Target, the DUF416 domain-containing protein from Pedobacter: MNATQFYEQLSDQLSILPKNQRIAFAVNICDRLLPDYIDFYAQFNWGNPDILKRSIQCAKNAIANVVDEHEVKQLLAELEAVLPDTEEFTDPLGTYALNAACALFELLEYLLNQEIDHLLNISSTITDTIDFKLSELEEDLNEDEILNHPEMLKEWHHQLQISK

Starting minibinder: MRRKVRQRLEAYFRFLKRRYPSVLKAEQERIYQKYLNQLEDVIEAVDKTGLSEDEKNKILFDMNLELQFKMTAAFKEAAAQ

Backbone model:
């Protein structure tokens, strides 16, 4: 399976899921990214992980309830204020934390407009984080080596399992 | 390093999209593609030098920060329109 096949299959599977299962798919990914933001906050004493936690909880509530659009818009505004500027935070933790926050931006926007592209962007955000982390650990990996790496293939398999 | 600098530019693009949401999606993509193309040109030029890998990596890191500054300026200009 290559990246094109993965995203085509993921898009097909998400397209037939009901809204609440699409939200659950996205919440799974955002929960797995959250520790990266927490690690960044602990290291640099900047940001606010509570805003990310509240955003995840807002999305979890939307699985079984009508979306509180006022709360979503408020959380989008708060989340914007705590995005790490990776020009200022050049450590890799800054990139991982930015990705965690951006995935939640996509999820909160999905709650408002239900465009499936948000879910695909959430998927690519965690696979990009894995790509970056592999590049930090193993020098000179090329694209084929990254896309065939056991950790990348595990992530693709997991996303296809939780979206069926 | 070459993958790392590409990834850093893409991560910074995610940051700018959220900082300047008033910029149209098509314009955001156009600005990003412009500076990604410039980064690729720099990578190609640096690869042709006889410099050590450490020297090449320093140039790529420094140039990537410069491209991030230019991308920010382009997003600011686009947001003001």
């Amino acid at each position: 399976m290559n990246a094109t096949q993965f995203y085509e299959q993921l898009s097909d599977q998400l397209s037939i899921l009901p809204k609440n299962q699409r939200i659950a798919f996205a919440v799974n990914i955002c929960d797995r990214l959250l520790p990266d933001y927490i690690d960044f906050y602990a290291q640099f004493n900047w940001g606010n992980p509570d805003i990310l936690k509240r955003s995840i909880q807002c999305a979890k509530n939307a699985i079984a309830n009508v979306v509180d659009e006022h709360e979503v818009k408020q959380l989008l505004a708060e989340l914007e204020a705590v995005l790490p500027d990776t020009e200022e935070f050049t450590d890799p933790l800054g990139t991982y934390a930015l990705n965690a926050a951006c995935a939640l931006f996509e999820l909160l926007e999905y709650l408002l407009n239900q465009e499936i592209d948000h879910l695909l962007n959430i998927s690519s955000t965690i696979t990009d984080t894995i790509d970056f982390k592999l590049s930090e650990l193993e020098e000179d990996l090329n694209e084929d080596e990254i896309l065939n790496h056991p950790e990348m293939l595990k992530e693709w398999h997991h996303q296809l399992q939780i979206s069926k | 390093m070459r993958r790392k600098v590409r990834q850093r530019l893409e991560a910074y693009f995610r940051f700018l999209k959220r900082r300047y949401p008033s910029v149209l999606k098509a314009e955001q993509e156009r600005i990003y593609q412009k500076y990604l193309n410039q980064l690729e040109d720099v990578i190609e030029a640096v690869d042709k030098t006889g410099l050590s890998e450490d020297e090449k990596n320093k140039i790529l890191f420094d140039m990537n920060l410069e491209l991030q500054f230019k991308m920010t300026a382009a997003f600011k200009e686009a947001a003001a329109q």

Every structure described here, and every gain, loss or unchanged result, is computed rather than measured.

## Candidate 1

Q: The starting design is the first template, the running best on which edits are made. In its first helix, K4 forms a salt bridge with target E136, and R19 with target E80. What does K4→H/R19→K do?

A: Computed binding holds steady, and the template stays. Binder H4 hydrogen-bonds to target E136, while K19 keeps the bridge to E80. The salt bridge at position 4 appears dispensable.

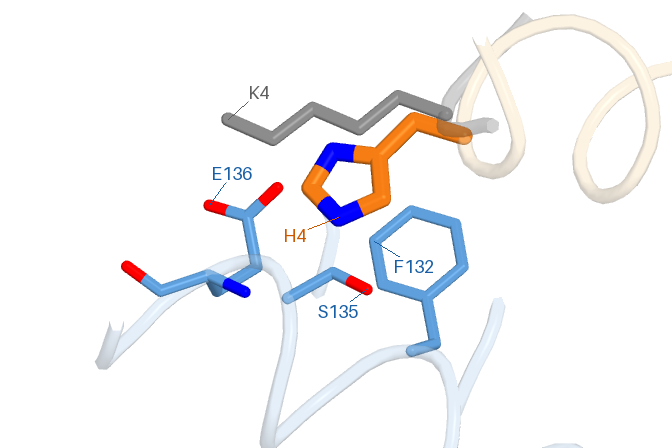
K4→H beside target F132, S135 and E136, with the old side chain gray, the new one orange and target residues blue. In every panel, a dashed line is a polar contact in that particular model; the text goes by what most predictions agree on, which may be fewer bonds.

## Candidate 2

Q: Binder R3 pairs with target D131 and rests against I146. How does R3→L fare?

A: The predicted loss is large, and the edit is dropped. No reliable bound arrangement emerges, so new contacts are unknown. Leucine cannot pair with aspartate, suggesting that the salt bridge anchors this end of the helix.

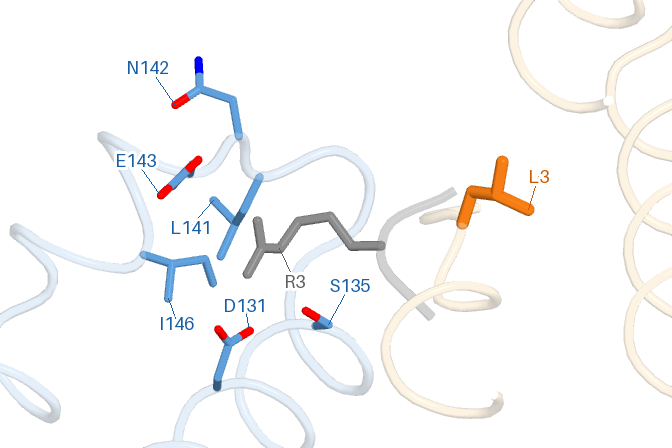
R3→L, overlaid on the template's pose, near target D131, S135 and I146.

## Candidate 3

Q: What follows from R3→I/K4→E, which replaces the binder's partners for target D131 and E136?

A: Predicted affinity is far lower, so the template stands. Again the binder cannot be placed with confidence. Losing R3 may be enough to account for this, but the candidate does not separate the edits.

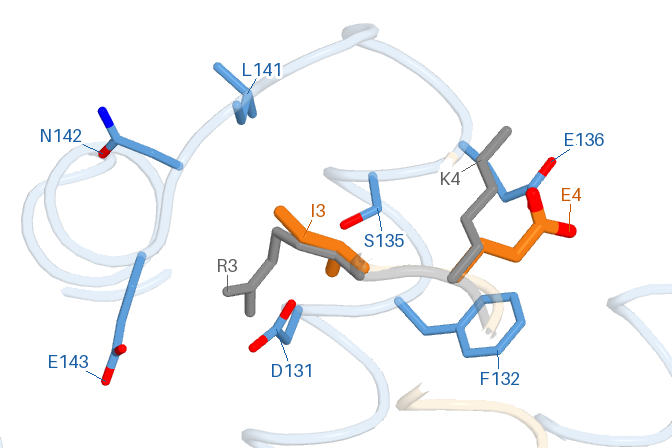
R3→I/K4→E, overlaid on the template's pose, near target D131, F132 and E136.

## Candidate 4

Q: In helix 1, binder R8 touches target F132 and hydrogen-bonds to the T90 backbone. Binder R18 lies against target L83 and F105 and pairs with E106 and E109. What does R8→I/R18→I do?

A: Computed binding goes up sharply, and this becomes the template. I8 keeps the contact with target F132, while I18 nestles among target E80, L83, C102 and F105. Compact hydrophobic side chains probably suit these largely nonpolar patches, though neither edit can be credited alone.

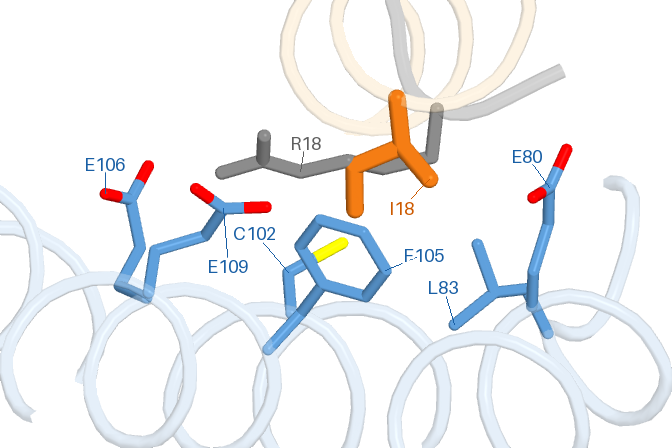
R18→I among target E80, L83, C102, F105, E106 and E109.

## Candidate 5

Q: Binder A11, midway along helix 1, only grazes target T95, L98 and N99. What is the effect of A11→M?

A: It is predicted to destabilize the complex greatly and is discarded. M11 reaches target T95 and D128, but binder K4, Q7 and R14 each lose a contact. The larger side chain may wedge the helix away from the target.

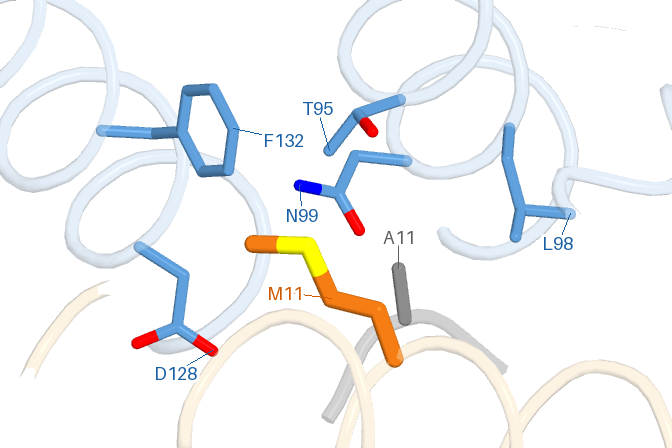
A11→M near target T95, L98, N99 and D128.

## Candidate 6

Q: In helix 3, binder L65 brushes target T86, E87 and T90. Does L65→N matter?

A: Predicted affinity is about the same, and the template keeps leucine. N65 makes only glancing contact with target E87 and T90, so this position probably contributes little.

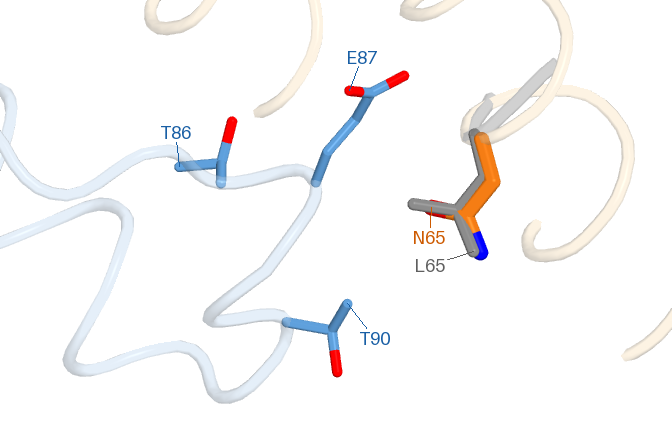
L65→N beside target T86, E87 and T90.

## Candidate 7

Q: Binder E44, in helix 2, has no lasting contact with the target. What comes of E44→D?

A: Computed binding is essentially unchanged, as is the template. D44 also sits away from the target, where shortening an acidic side chain should matter little.

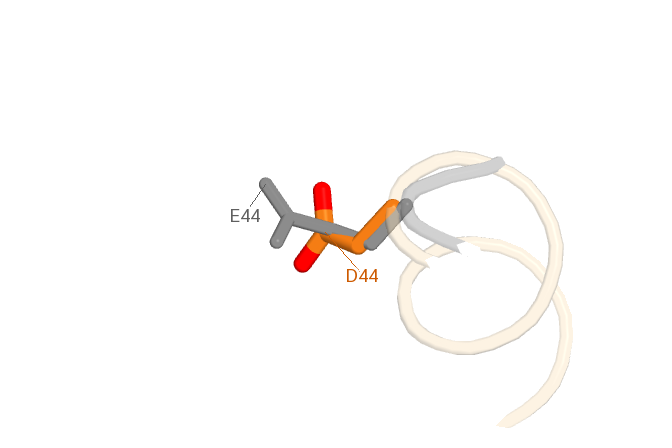
E44→D, with no target residue near enough to draw.

## Candidate 8

Q: In helix 1, binder R14 pairs with target D128, hydrogen-bonds to N99 and S124, and touches C102 and T125. How does R14→M compare?

A: It brings a predicted loss and is set aside. M14 leans on target E106 instead. Methionine offers length without a charge or hydrogen-bond donors, which likely explains why it cannot stand in for arginine.

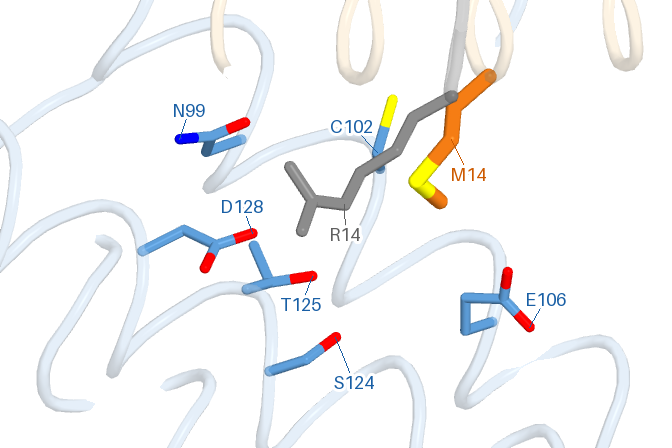
R14→M among target N99, E106, S124 and D128.

## Candidate 9

Q: R14→N puts a short polar side chain at the same binder position, facing target N99, S124 and D128. What happens?

A: Computed binding goes down steeply, so R14 remains. N14 scarcely reaches target C102, and binder Q7 loses its hydrogen bond to target D131. Polarity alone seems insufficient: the site apparently calls for reach and positive charge.

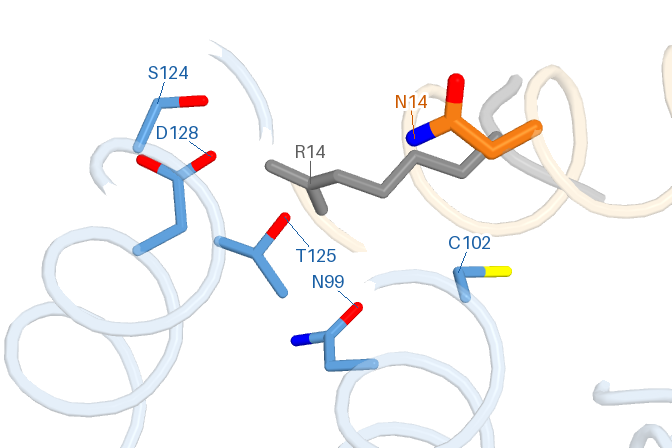
R14→N among target N99, C102, S124 and D128.

## Candidate 10

Q: Binder K4 lies against target F132, S135 and E136, forming a salt bridge with the last. What does K4→E do alone?

A: It gives a predicted gain and enters the template. E4 touches the same residues, now with its negative charge near target E136, and binder R3 adds contact with target S135. These contacts do not readily explain the gain. The result does point to R3→I as the likely problem in candidate 3.

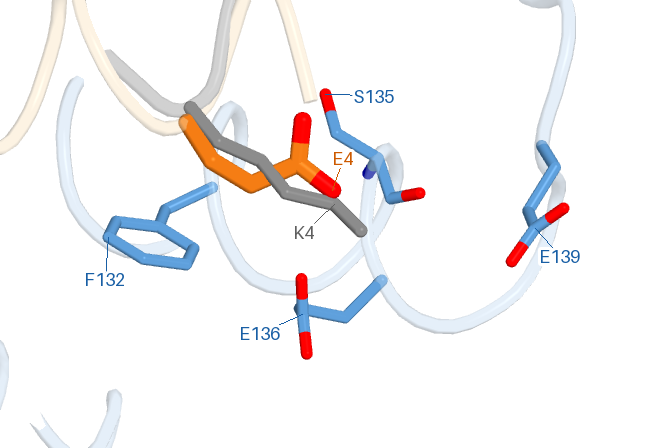
K4→E beside target F132, S135, E136 and E139.

## Candidate 11

Q: Binder I18 sits among target E80, L83, C102 and F105. How does I18→W fare?

A: Predicted affinity is much lower, and isoleucine stays. W18 retains target C102 and F105 but trades E80 and L83 for E106 and E109. The ring is probably too bulky for the recess that isoleucine fills.

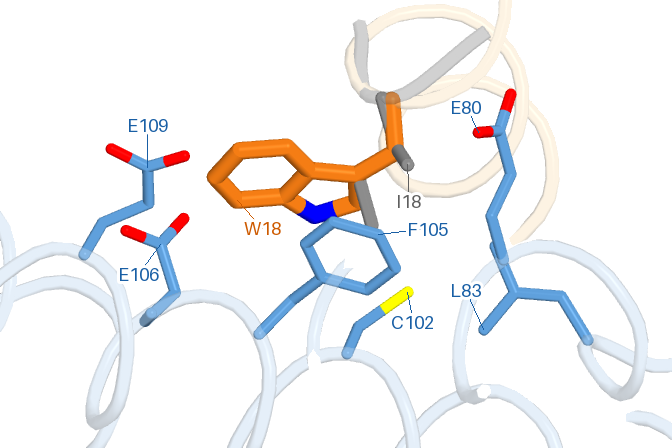
I18→W among target E80, L83, C102, F105, E106 and E109.

## Candidate 12

Q: In helix 1, binder Q7 contacts target D128, D131 and F132, with a hydrogen bond to D131. What follows from Q7→I?

A: The prediction is neutral, leaving the template as it is. I7 touches the same residues without the hydrogen bond, suggesting that packing suffices here.

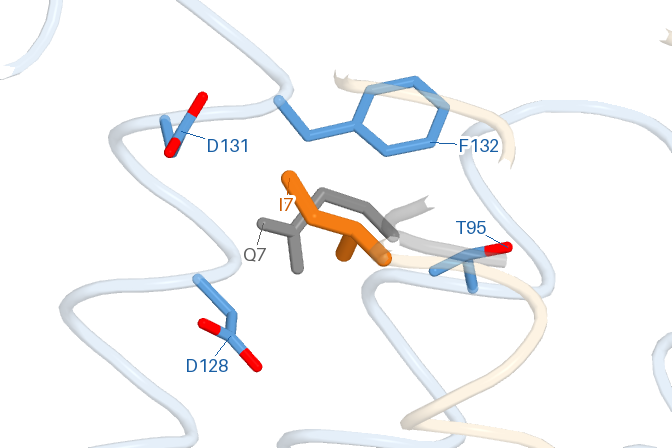
Q7→I near target T95, D128, D131 and F132.

## Candidate 13

Q: Binder Y12, in helix 1, rests on E87 in a target loop. What does Y12→K do?

A: The edit is predicted to stabilize the complex and is carried forward in the template. K12 forms salt bridges with target D85 and E87. A flexible, positive side chain likely complements this acidic loop better than an aromatic ring.

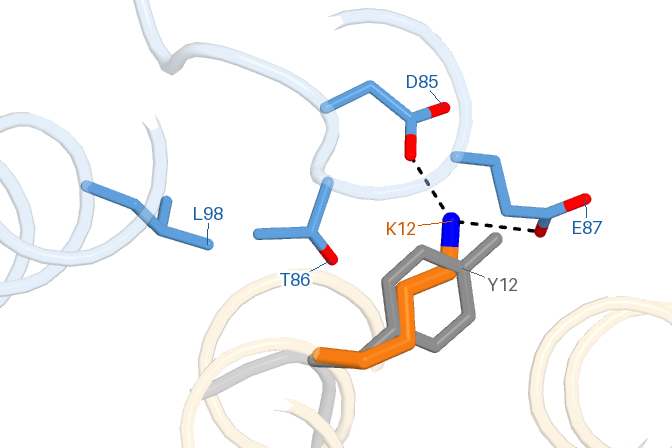
Y12→K beside target D85, T86, E87 and L98.

## Candidate 14

Q: In helix 3, binder F69 just skims target E87. What is the effect of F69→L?

A: Computed binding stays about level, and the edit is not kept. L69 settles against target E87, but a nonpolar contact with a glutamate probably adds little.

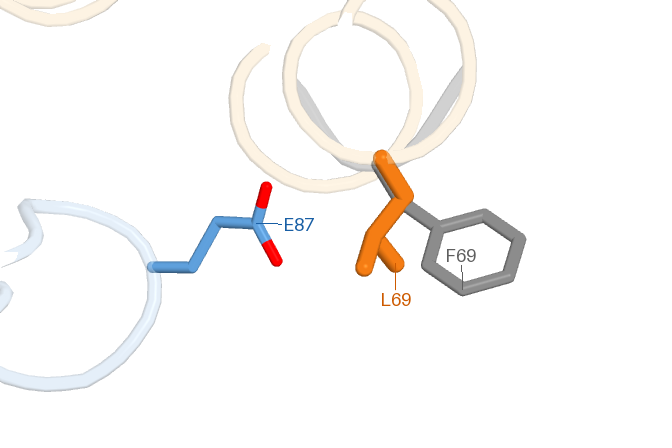
F69→L next to target E87.

## Candidate 15

Q: Binder R3 pairs with target D131 and touches S135 and E143. Binder R19 lies along target E80 and hydrogen-bonds to its backbone. What comes of R3→P/R19→L?

A: A large predicted loss leaves the template in place, and the modelled placement is too uncertain to give contacts. Proline removes the salt bridge and may disturb the helix. Earlier results make R3→P the likelier cause, though it is not isolated.

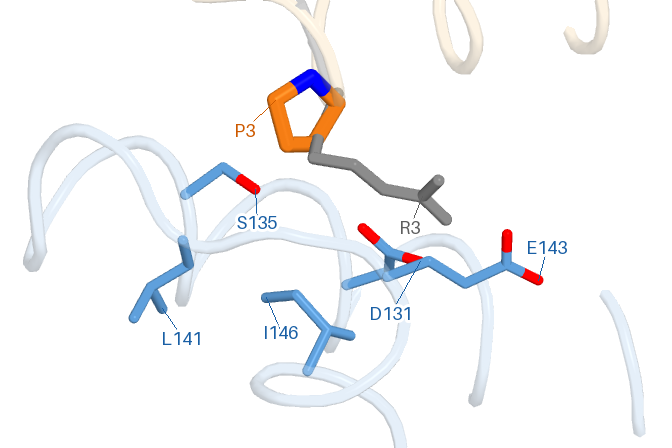
R3→P, overlaid on the template's pose, near target D131, S135 and E143.

## Candidate 16

Q: R19→F replaces the binder's hydrogen-bond donor to the target E80 backbone with an aromatic ring. How does it compare?

A: Predicted affinity hardly moves, and the template retains R19. F19 lies against target E80 and L83, while binder I18 loses touch with target E80 and C102. These changes may offset each other.

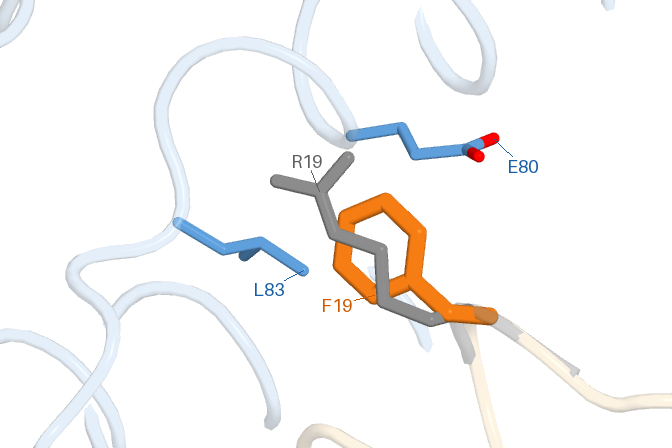
R19→F beside target E80 and L83.

## What the predictions favor

The best design overall is candidate 13, carrying K4→E/R8→I/Y12→K/R18→I, with predicted affinity far higher than the start: MRREVRQILEAKFRFLKIRYPSVLKAEQERIYQKYLNQLEDVIEAVDKTGLSEDEKNKILFDMNLELQFKMTAAFKEAAAQ

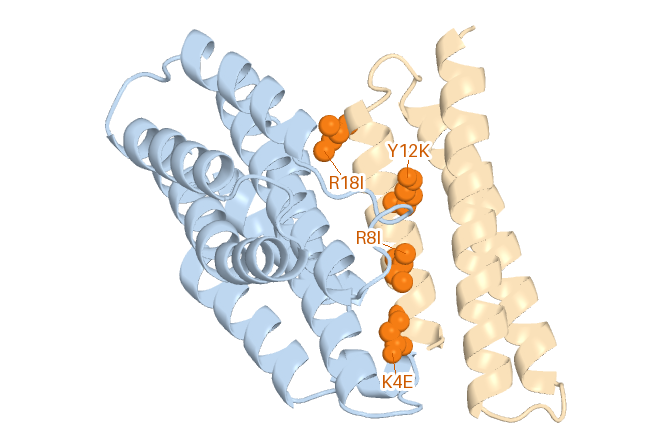
The final complex, with the target pale blue, the binder pale orange and side chains that differ from the start as orange spheres.

Binder helix 1 carries the modelled interface, with helix 3 adding contacts at target T86, E87 and T90. The predictions favor long, positive side chains at particular acidic sites: binder R3 at target D131, R14 at D128, and K12 at D85 and E87. They also favor isoleucines at binder positions 8 and 18, introduced together, against target F132 and the L83, C102 and F105 patch respectively. Binder F15 contacts target L83 and L98, among others, but is never varied.

Charge matching is not a universal guide, since binder position 4 does better with glutamate than lysine despite nearby target E136. Binder positions 7, 19, 44, 65 and 69 each tolerate substitution. The predictions argue against replacing R3 or R14, enlarging A11 to methionine, or putting a ring as bulky as tryptophan at position 18.